# Designing a nanobody against a cupredoxin domain: a trial-by-trial account

Target, a cupredoxin domain-containing protein from a Chloroflexota bacterium: MSASGRLLRPFATLIAASLSLGGCAGATATTTIRIEAHYSRFTPSEVTVSAGQPVHFVLRNQDPIDHEWIVGDETAHSHHRDGTEPAHSDRPTEQSMPALGFVRTTVTFDEPGEYRFICHLPGHEAYGMVGTVIVSDG

Starting binder, a nanobody (VHH) of 117 residues: EVQLVESGGGLVQPGGSLRLSCAASGGTLSKGVVGWFRQAPGKEREFVAAINPGYGGTAYADSVKGRFTISADNSKNTAYLQMNSLKPEDTAVYYCAKGLSLYSPDWGQGTLVTVSS

Predicted starting complex, target first:
Amino acid sequence: MSASGRLLRPFATLIAASLSLGGCAGATATTTIRIEAHYSRFTPSEVTVSAGQPVHFVLRNQDPIDHEWIVGDETAHSHHRDGTEPAHSDRPTEQSMPALGFVRTTVTFDEPGEYRFICHLPGHEAYGMVGTVIVSDG
Amino acid sequence: EVQLVESGGGLVQPGGSLRLSCAASGGTLSKGVVGWFRQAPGKEREFVAAINPGYGGTAYADSVKGRFTISADNSKNTAYLQMNSLKPEDTAVYYCAKGLSLYSPDWGQGTLVTVSS
């Protein structure tokens, strides 16, 4: 009933809210996403990024054991499940998360889609130590 | 090859304080994680607290948060557990543990803490 009347005037409200958005938008040249490992689970377990844009991941481990953060398609995960390769921390998509420490990595996802990130230490994927990067067209 | 020696255990009344020490030799505490576990009679060994001295990160069991503080002095190659507001349920043998993570650590011999009026 009164929604159209309010919408005609809420541009001022958007400007008030957009003052905080305007500040954030001015700093959006670099995307930083923080992921925590705690109780052998990732938080957040789902994040959204734009294809072709570099993303700075900060991976903090709040557990007293090491974890892994391996992001990729099923081929990448199959290799780690088979035990044929350990995590290669010189690869941005394969990071060891030191116990009670952190690591930073920068990843660009070229193709839209969903990319799982998984800890491939024994039993951790089955326990639910899994998350998803949703990559949008932008 | 890292040897860990705990000290500072004893008998204390409820509400009291103790400071446990874990001195390391044959290796450095600054690499990896050092922590404390405890084992009460008839129970499994349980996690208490841990610190990564290289990153400064700490973790605590819920039962001790706010009462216990873990710290490390890298110059003395020693970790500490300050235990305040002690309760009878804190009675246990306290073990120091050290490793790159606490998944498969080296263990100390243990020090007994008894909280009893």

No laboratory measurement supports the structures or the outcomes below; both are computed. Residues are numbered sequentially along each chain, not by an antibody scheme.

The site on the target combines strand residues (Arg60, Asn61, Leu100, Gly101, Phe102) with loop residues (Tyr39, Gln62, Pro64, Ile65, Asp66, Pro98, Ala99). It is largely nonpolar, with charge at Arg60 and Asp66. In the starting model, the binder's Val33 (CDR1) sits against Ala99 and its framework Phe47 against Pro64. From CDR2, Asn52 hydrogen-bonds through its side chain to the backbone of Ala99 and touches Leu100, Tyr55 covers Pro98, Gly101 and Phe102, and Ala59 meets Leu100. From CDR3, Ser101 rests on Ile65, and Leu102 pairs backbone to backbone with Pro64.

Each trial changes the template, meaning the best-ranked design so far.

1. What happens when CDR3 residue 100 goes from a greasy side chain to a positively charged one, L100K? Prediction: the swap is predicted to be advantageous, and it joins the template. Leu100 made only slight contact with the target's Asp66 and Ala99. Lys100 forms a salt bridge with Asp66. The likely reason is charge: lysine can pair with the acidic residue, and leucine cannot.

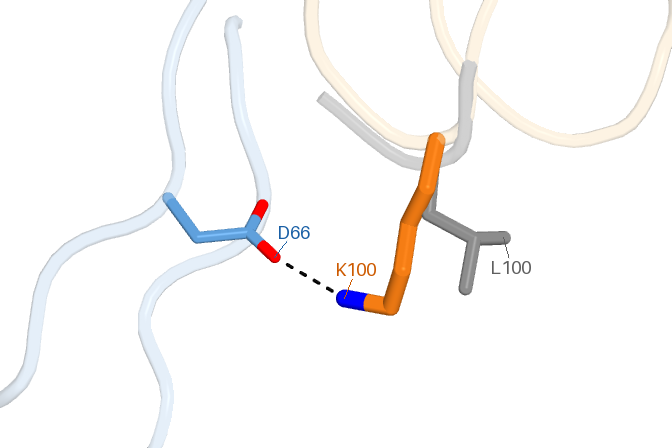
L100K beside the target's Asp66, with the old side chain in gray, the new one in orange and the target residue in blue. Here and below, any dashes link polar atoms that lie close in one sampled model; the text follows the consensus of the predictions, so the two can differ.

2. Can the binder take a larger aromatic in CDR2 and a longer polar side chain in CDR3, Y55W/S101Q? Prediction: the pair scores far below the template, which stays unchanged. Before the swaps, Tyr55 covered the target's Pro98, Gly101 and Phe102, while Ser101 rested on Ile65. The model gives no dependable placement for Trp55 or Gln101, so the contacts cannot explain the drop or show which swap matters more. Added size at either position is a possible cause.

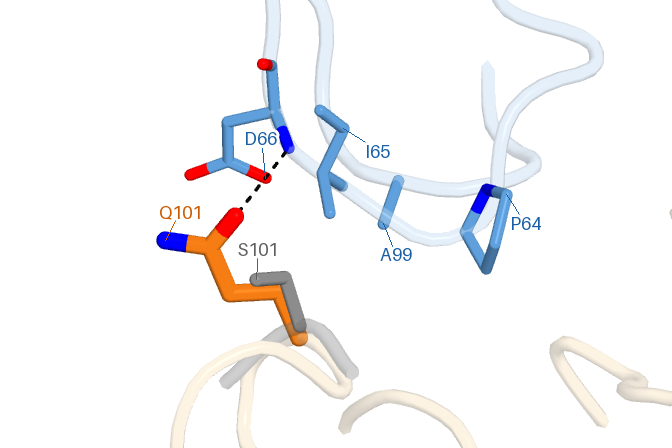
S101Q near the target's Pro64, Ile65, Asp66 and Ala99.

3. How does the binder respond to P53V/K100L, which alters a CDR2 proline and puts leucine at CDR3 position 100? Prediction: the double swap underperforms the template in silico and is not kept. Neither Pro53 nor Val53 has a lasting contact with the target. Lys100 had its salt bridge with Asp66, whereas Leu100 only grazes Ala99. The binder's Phe47 gains packing on Pro64, evidently without making up the difference. Loss of the charge pair is the likeliest reason, though P53V is not tested alone.

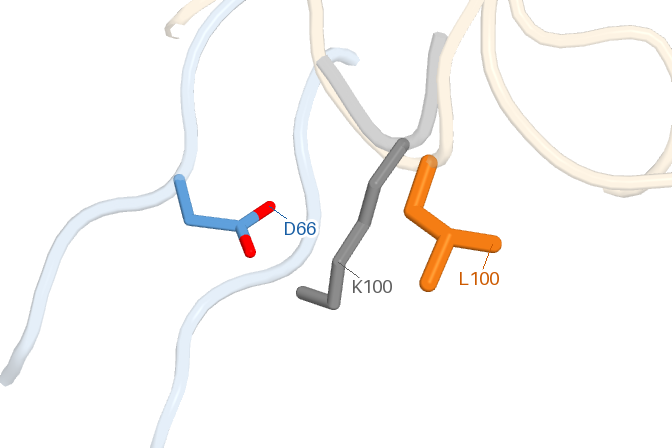
K100L beside the target's Asp66.

4. Does one more carbon in CDR1 help, V33L? Prediction: the template is predicted to bind more tightly than this variant, so Val33 stays. Val33 touches only the target's Ala99, while Leu33 reaches Pro64, Ala99 and Leu100. Yet CDR3 loses ground: Ser101 leaves Ile65, and Leu102 loses both its backbone pairing and its packing with Pro64. The larger side chain may be disturbing the neighboring loop, an inference that would explain why more contact at one residue does not give a better design.

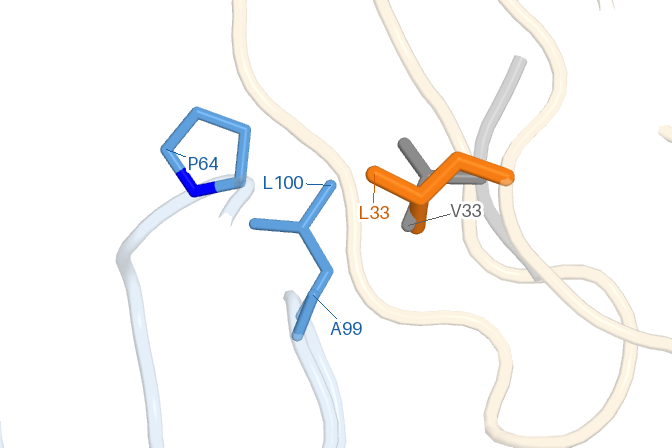
V33L near the target's Pro64, Ala99 and Leu100.

5. What does a long, flexible, nonpolar side chain do in place of a CDR2 glycine, G57M? Prediction: this swap outperforms the template in silico and is carried forward. Gly57, having no side chain, made only faint contact with the target's Leu100. Met57 lies against Arg60, Gln62, Leu100 and Gly101. The gain probably comes from size, as methionine covers a surface that glycine leaves exposed.

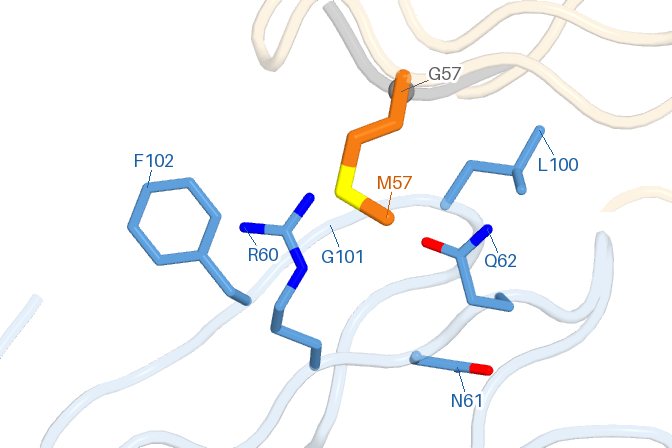
G57M near the target's Arg60, Asn61, Gln62, Leu100, Gly101 and Phe102.

6. Can a small trim in CDR1 be combined with an acidic residue in place of a CDR3 aromatic, T28S/Y103D? Prediction: predicted affinity rises, and both swaps enter the template. Residue 28 has no lasting target contact in either form. Tyr103 hardly met the target's Ile65, but Asp103 packs against it, and the unchanged Ser101 gains a side-chain hydrogen bond to the backbone of Asp66. That new bond may account for part of the gain. The two swaps were made together, so neither can be credited alone.

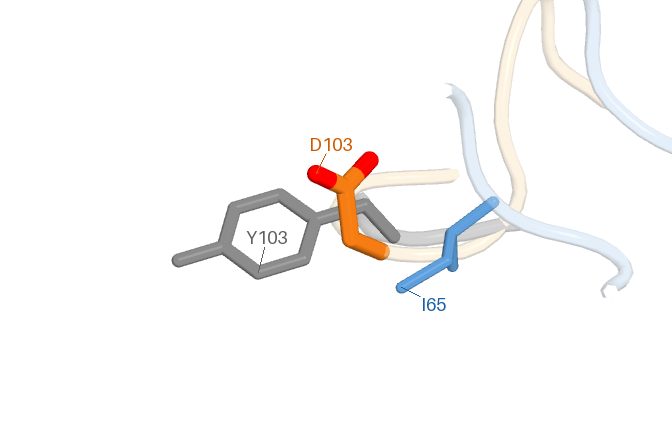
Y103D beside the target's Ile65.

7. Do a shorter, branched side chain in CDR2 and an aromatic in CDR3 suit the binder, M57V/L102Y? Prediction: the combination is predicted to be strongly damaging, and the template stands. Met57 had spanned the target's Arg60, Gln62, Leu100 and Gly101, and Leu102 had packed on Pro64 while pairing with its backbone. Neither new residue settles into a trustworthy position, so the contacts do not give the cause. Valine's shorter reach and tyrosine's bulk are both plausible problems, but the trial cannot separate them.

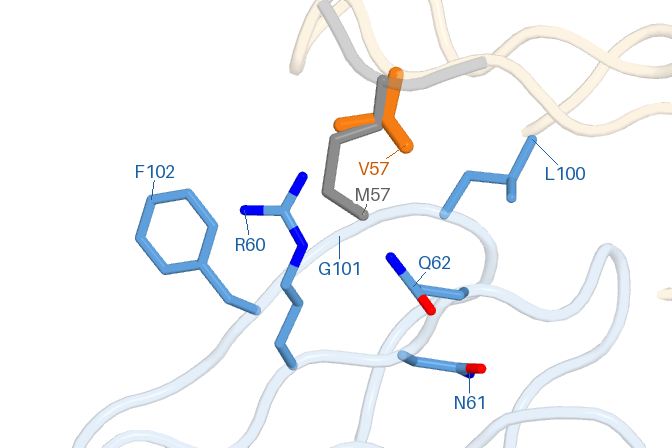
M57V near the target's Arg60, Asn61, Gln62, Leu100, Gly101 and Phe102.

8. With Arg60 close by on the target, how does an acidic side chain fare at CDR2 position 57, M57E? Prediction: the variant is predicted to bind much more weakly than the template and is set aside. Glu57 does form a salt bridge with Arg60 and still touches Leu100. It gives up Met57's packing on Gln62 and Gly101, however, and the binder's Asn52 loses its hydrogen bond to the backbone of Leu100. The new charge pair apparently does not repay the lost nonpolar cover and hydrogen bond.

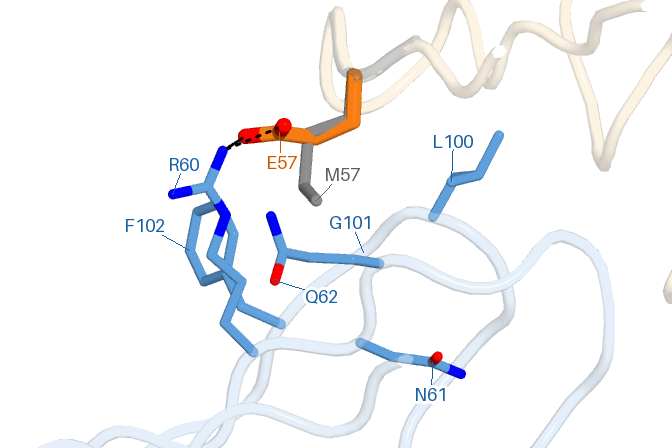
M57E near the target's Arg60, Asn61, Gln62, Leu100, Gly101 and Phe102.

9. Can CDR2 position 52 keep its amide but extend it by one carbon, N52Q? Prediction: predicted affinity falls sharply, and Asn52 remains in the template. Asn52 hydrogen-bonds through its side chain to the backbones of the target's Ala99 and Leu100, and also packs on Leu100. Gln52 has no reliable modelled position. Since the chemical group is the same, the extra length is the likely culprit, although no contact shows this directly.

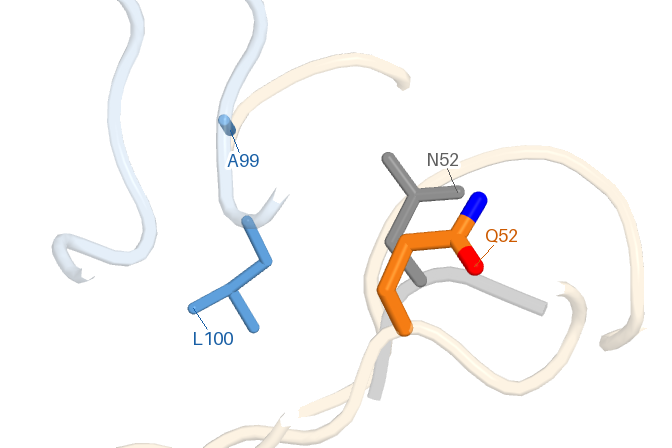
N52Q near the target's Ala99 and Leu100.

10. Will the interface accept a rigid proline in CDR2 together with a nonpolar side chain in CDR3, T58P/S101I? Prediction: the pair ranks far below the template and goes no further. Thr58 had only marginal contact with the target's Leu100. Ser101 was doing more, packing on Ile65 and Asp66 and hydrogen-bonding to the backbone of Asp66. Isoleucine's side chain cannot make that hydrogen bond, which may contribute. Neither new residue is placed with confidence, and proline could be harmful in its own right.

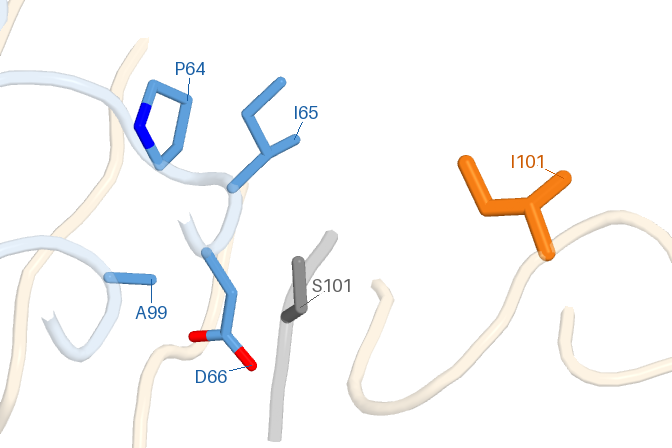
S101I laid onto the earlier design's pose, near the target's Pro64, Ile65, Asp66 and Ala99.

11. Can a negative charge replace the CDR2 aromatic, Y55E? Prediction: the swap is predicted to be severely damaging, so Tyr55 stays. Tyr55 packs on the target's Pro98, Gly101 and Phe102. Glu55 offers only weak contact with Leu100, Gly101 and Phe102. The probable reason is polarity: a charged side chain is a poor substitute for an aromatic ring on a nonpolar patch.

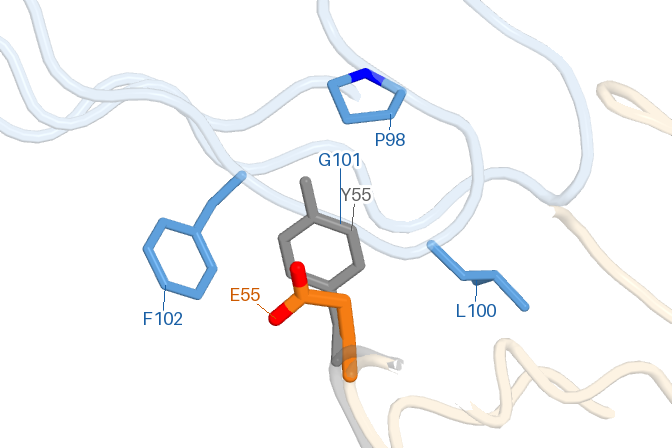
Y55E near the target's Pro98, Leu100, Gly101 and Phe102.

12. What if the charge at position 55 is positive and a nearby CDR2 threonine is trimmed, Y55R/T58S? Prediction: this variant scores well below the template, which is retained. Arg55 packs only on the target's Gly101, leaving Pro98 and Phe102. There are gains, with the backbone of Ser58 hydrogen-bonding to Gln62 and Val33 reaching Leu100, but Ala59 loses its contact with Leu100. Loss of the aromatic surface probably outweighs these gains, though T58S could also play a part.

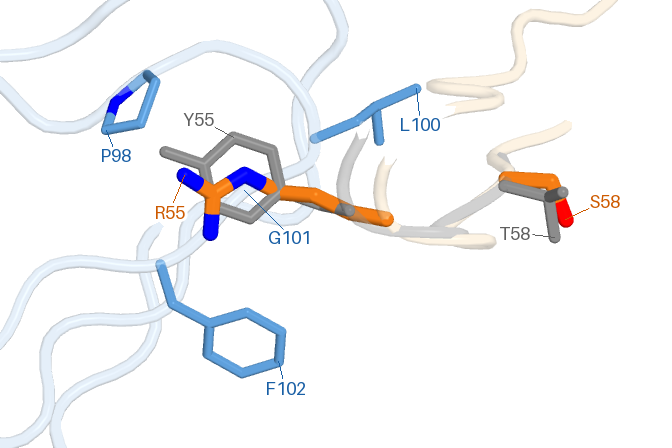
Y55R/T58S near the target's Pro98, Leu100, Gly101 and Phe102.

13. How do two neighboring CDR3 swaps behave, one removing a positive charge and one adding a negative charge, K100I/S101D? Prediction: the double swap underperforms in silico by a wide margin, and the template holds. Lys100's salt bridge with Asp66 gives way to slight contact between Ile100 and the target's Pro64 and Ile65. Asp101 still packs on Ile65, but sits near the like-charged Asp66 and lacks serine's hydrogen bond. Leu102 and Asp103 also lose their contacts with Pro64 and Ile65. Unfavorable charge around Asp66 is the likely theme, with the two shares unresolved.

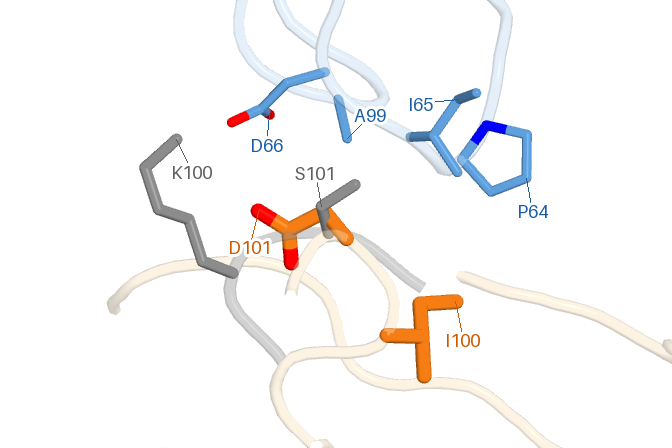
K100I/S101D near the target's Pro64, Ile65, Asp66 and Ala99.

14. Can CDR2 lose a single hydroxyl while CDR3 gains a full aromatic ring, Y55F/S101F? Prediction: predicted affinity drops substantially, and neither swap is adopted. Phe55 keeps all of Tyr55's packing on the target's Pro98, Gly101 and Phe102. Phe101 packs on Asp66 but loses Ile65 and serine's hydrogen bond, while Leu102 loses its pairing and packing with Pro64. The visible damage is in CDR3, perhaps because phenylalanine is too bulky there. The effect of Y55F alone remains unknown.

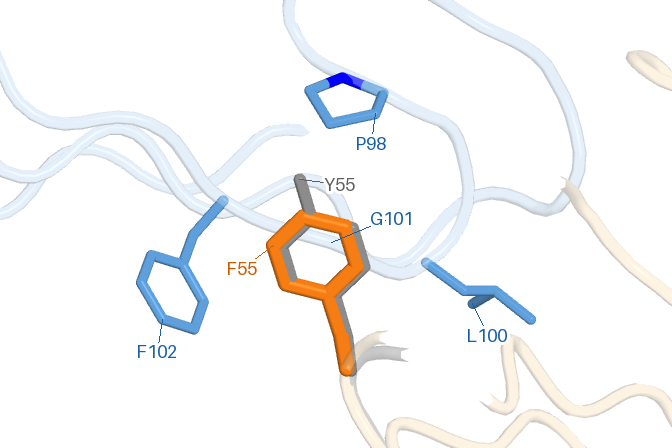
Y55F near the target's Pro98, Leu100, Gly101 and Phe102.

15. What does arginine do at position 55 when it is the only change, Y55R? Prediction: the swap is predicted to be highly unfavorable by itself, and the template is unchanged. Arg55 again touches only the target's Gly101. Asn52 loses its hydrogen bond to the backbone of Ala99, and Ala59 loses Leu100. This shows that arginine here is enough for a large predicted loss without T58S, most simply because it does not replace the aromatic packing.

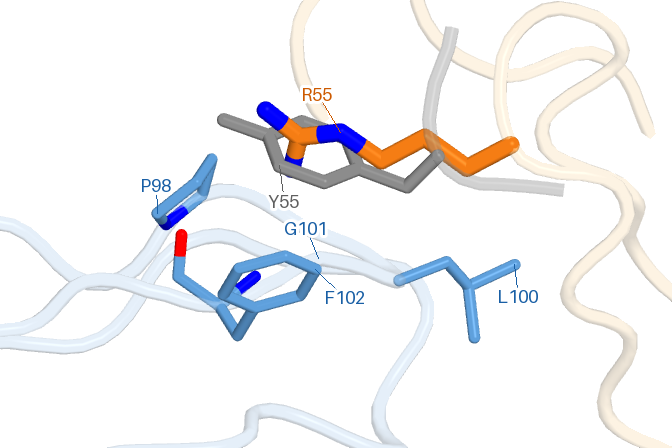
Y55R near the target's Pro98, Leu100, Gly101 and Phe102.

The overall best is therefore the starting nanobody with T28S, G57M, L100K and Y103D, and it is predicted to be far better than the start.

Final binder: EVQLVESGGGLVQPGGSLRLSCAASGGSLSKGVVGWFRQAPGKEREFVAAINPGYGMTAYADSVKGRFTISADNSKNTAYLQMNSLKPEDTAVYYCAKGKSLDSPDWGQGTLVTVSS

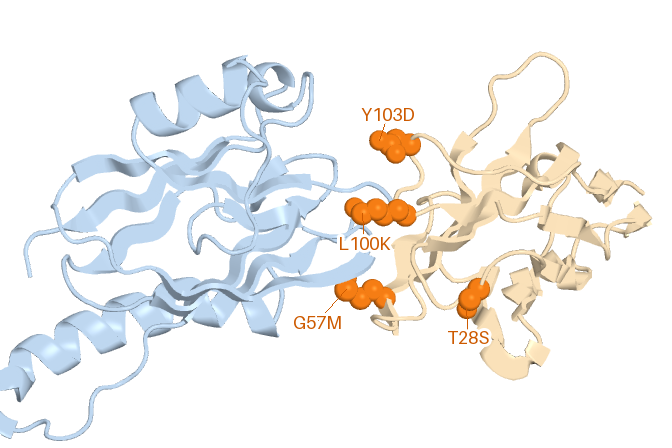
The whole final complex, with the target in pale blue, the binder in pale orange and the side chains that differ from the start as orange spheres.

What does this target want from a binder? In CDR2, the predictions favor an aromatic at position 55 to cover Pro98, Gly101 and Phe102. Tyrosine is the best found; glutamate and arginine each fail alone, while tryptophan and phenylalanine were tried only alongside other swaps. Position 57 favors the long, nonpolar methionine over glycine or glutamate, with valine less certain because it was paired. Position 52 favors asparagine, whose side chain reaches the backbones of Ala99 and Leu100, over the longer glutamine.

In CDR1, valine at position 33 is preferred to leucine, even though leucine touches more of the target. In CDR3, position 100 favors lysine opposite Asp66. Position 101 appears to favor small, polar serine: glutamine, isoleucine, aspartate and phenylalanine all appear in poor designs, but always with a second swap. Leu102 supports the contact with Pro64, and Asp103 came in with T28S, so its own value is unsettled. Overall, the predictions favor nonpolar cover over the Pro98 to Phe102 stretch and a positive charge facing Asp66, and they advise against charge at position 55 or a new contact that costs established ones.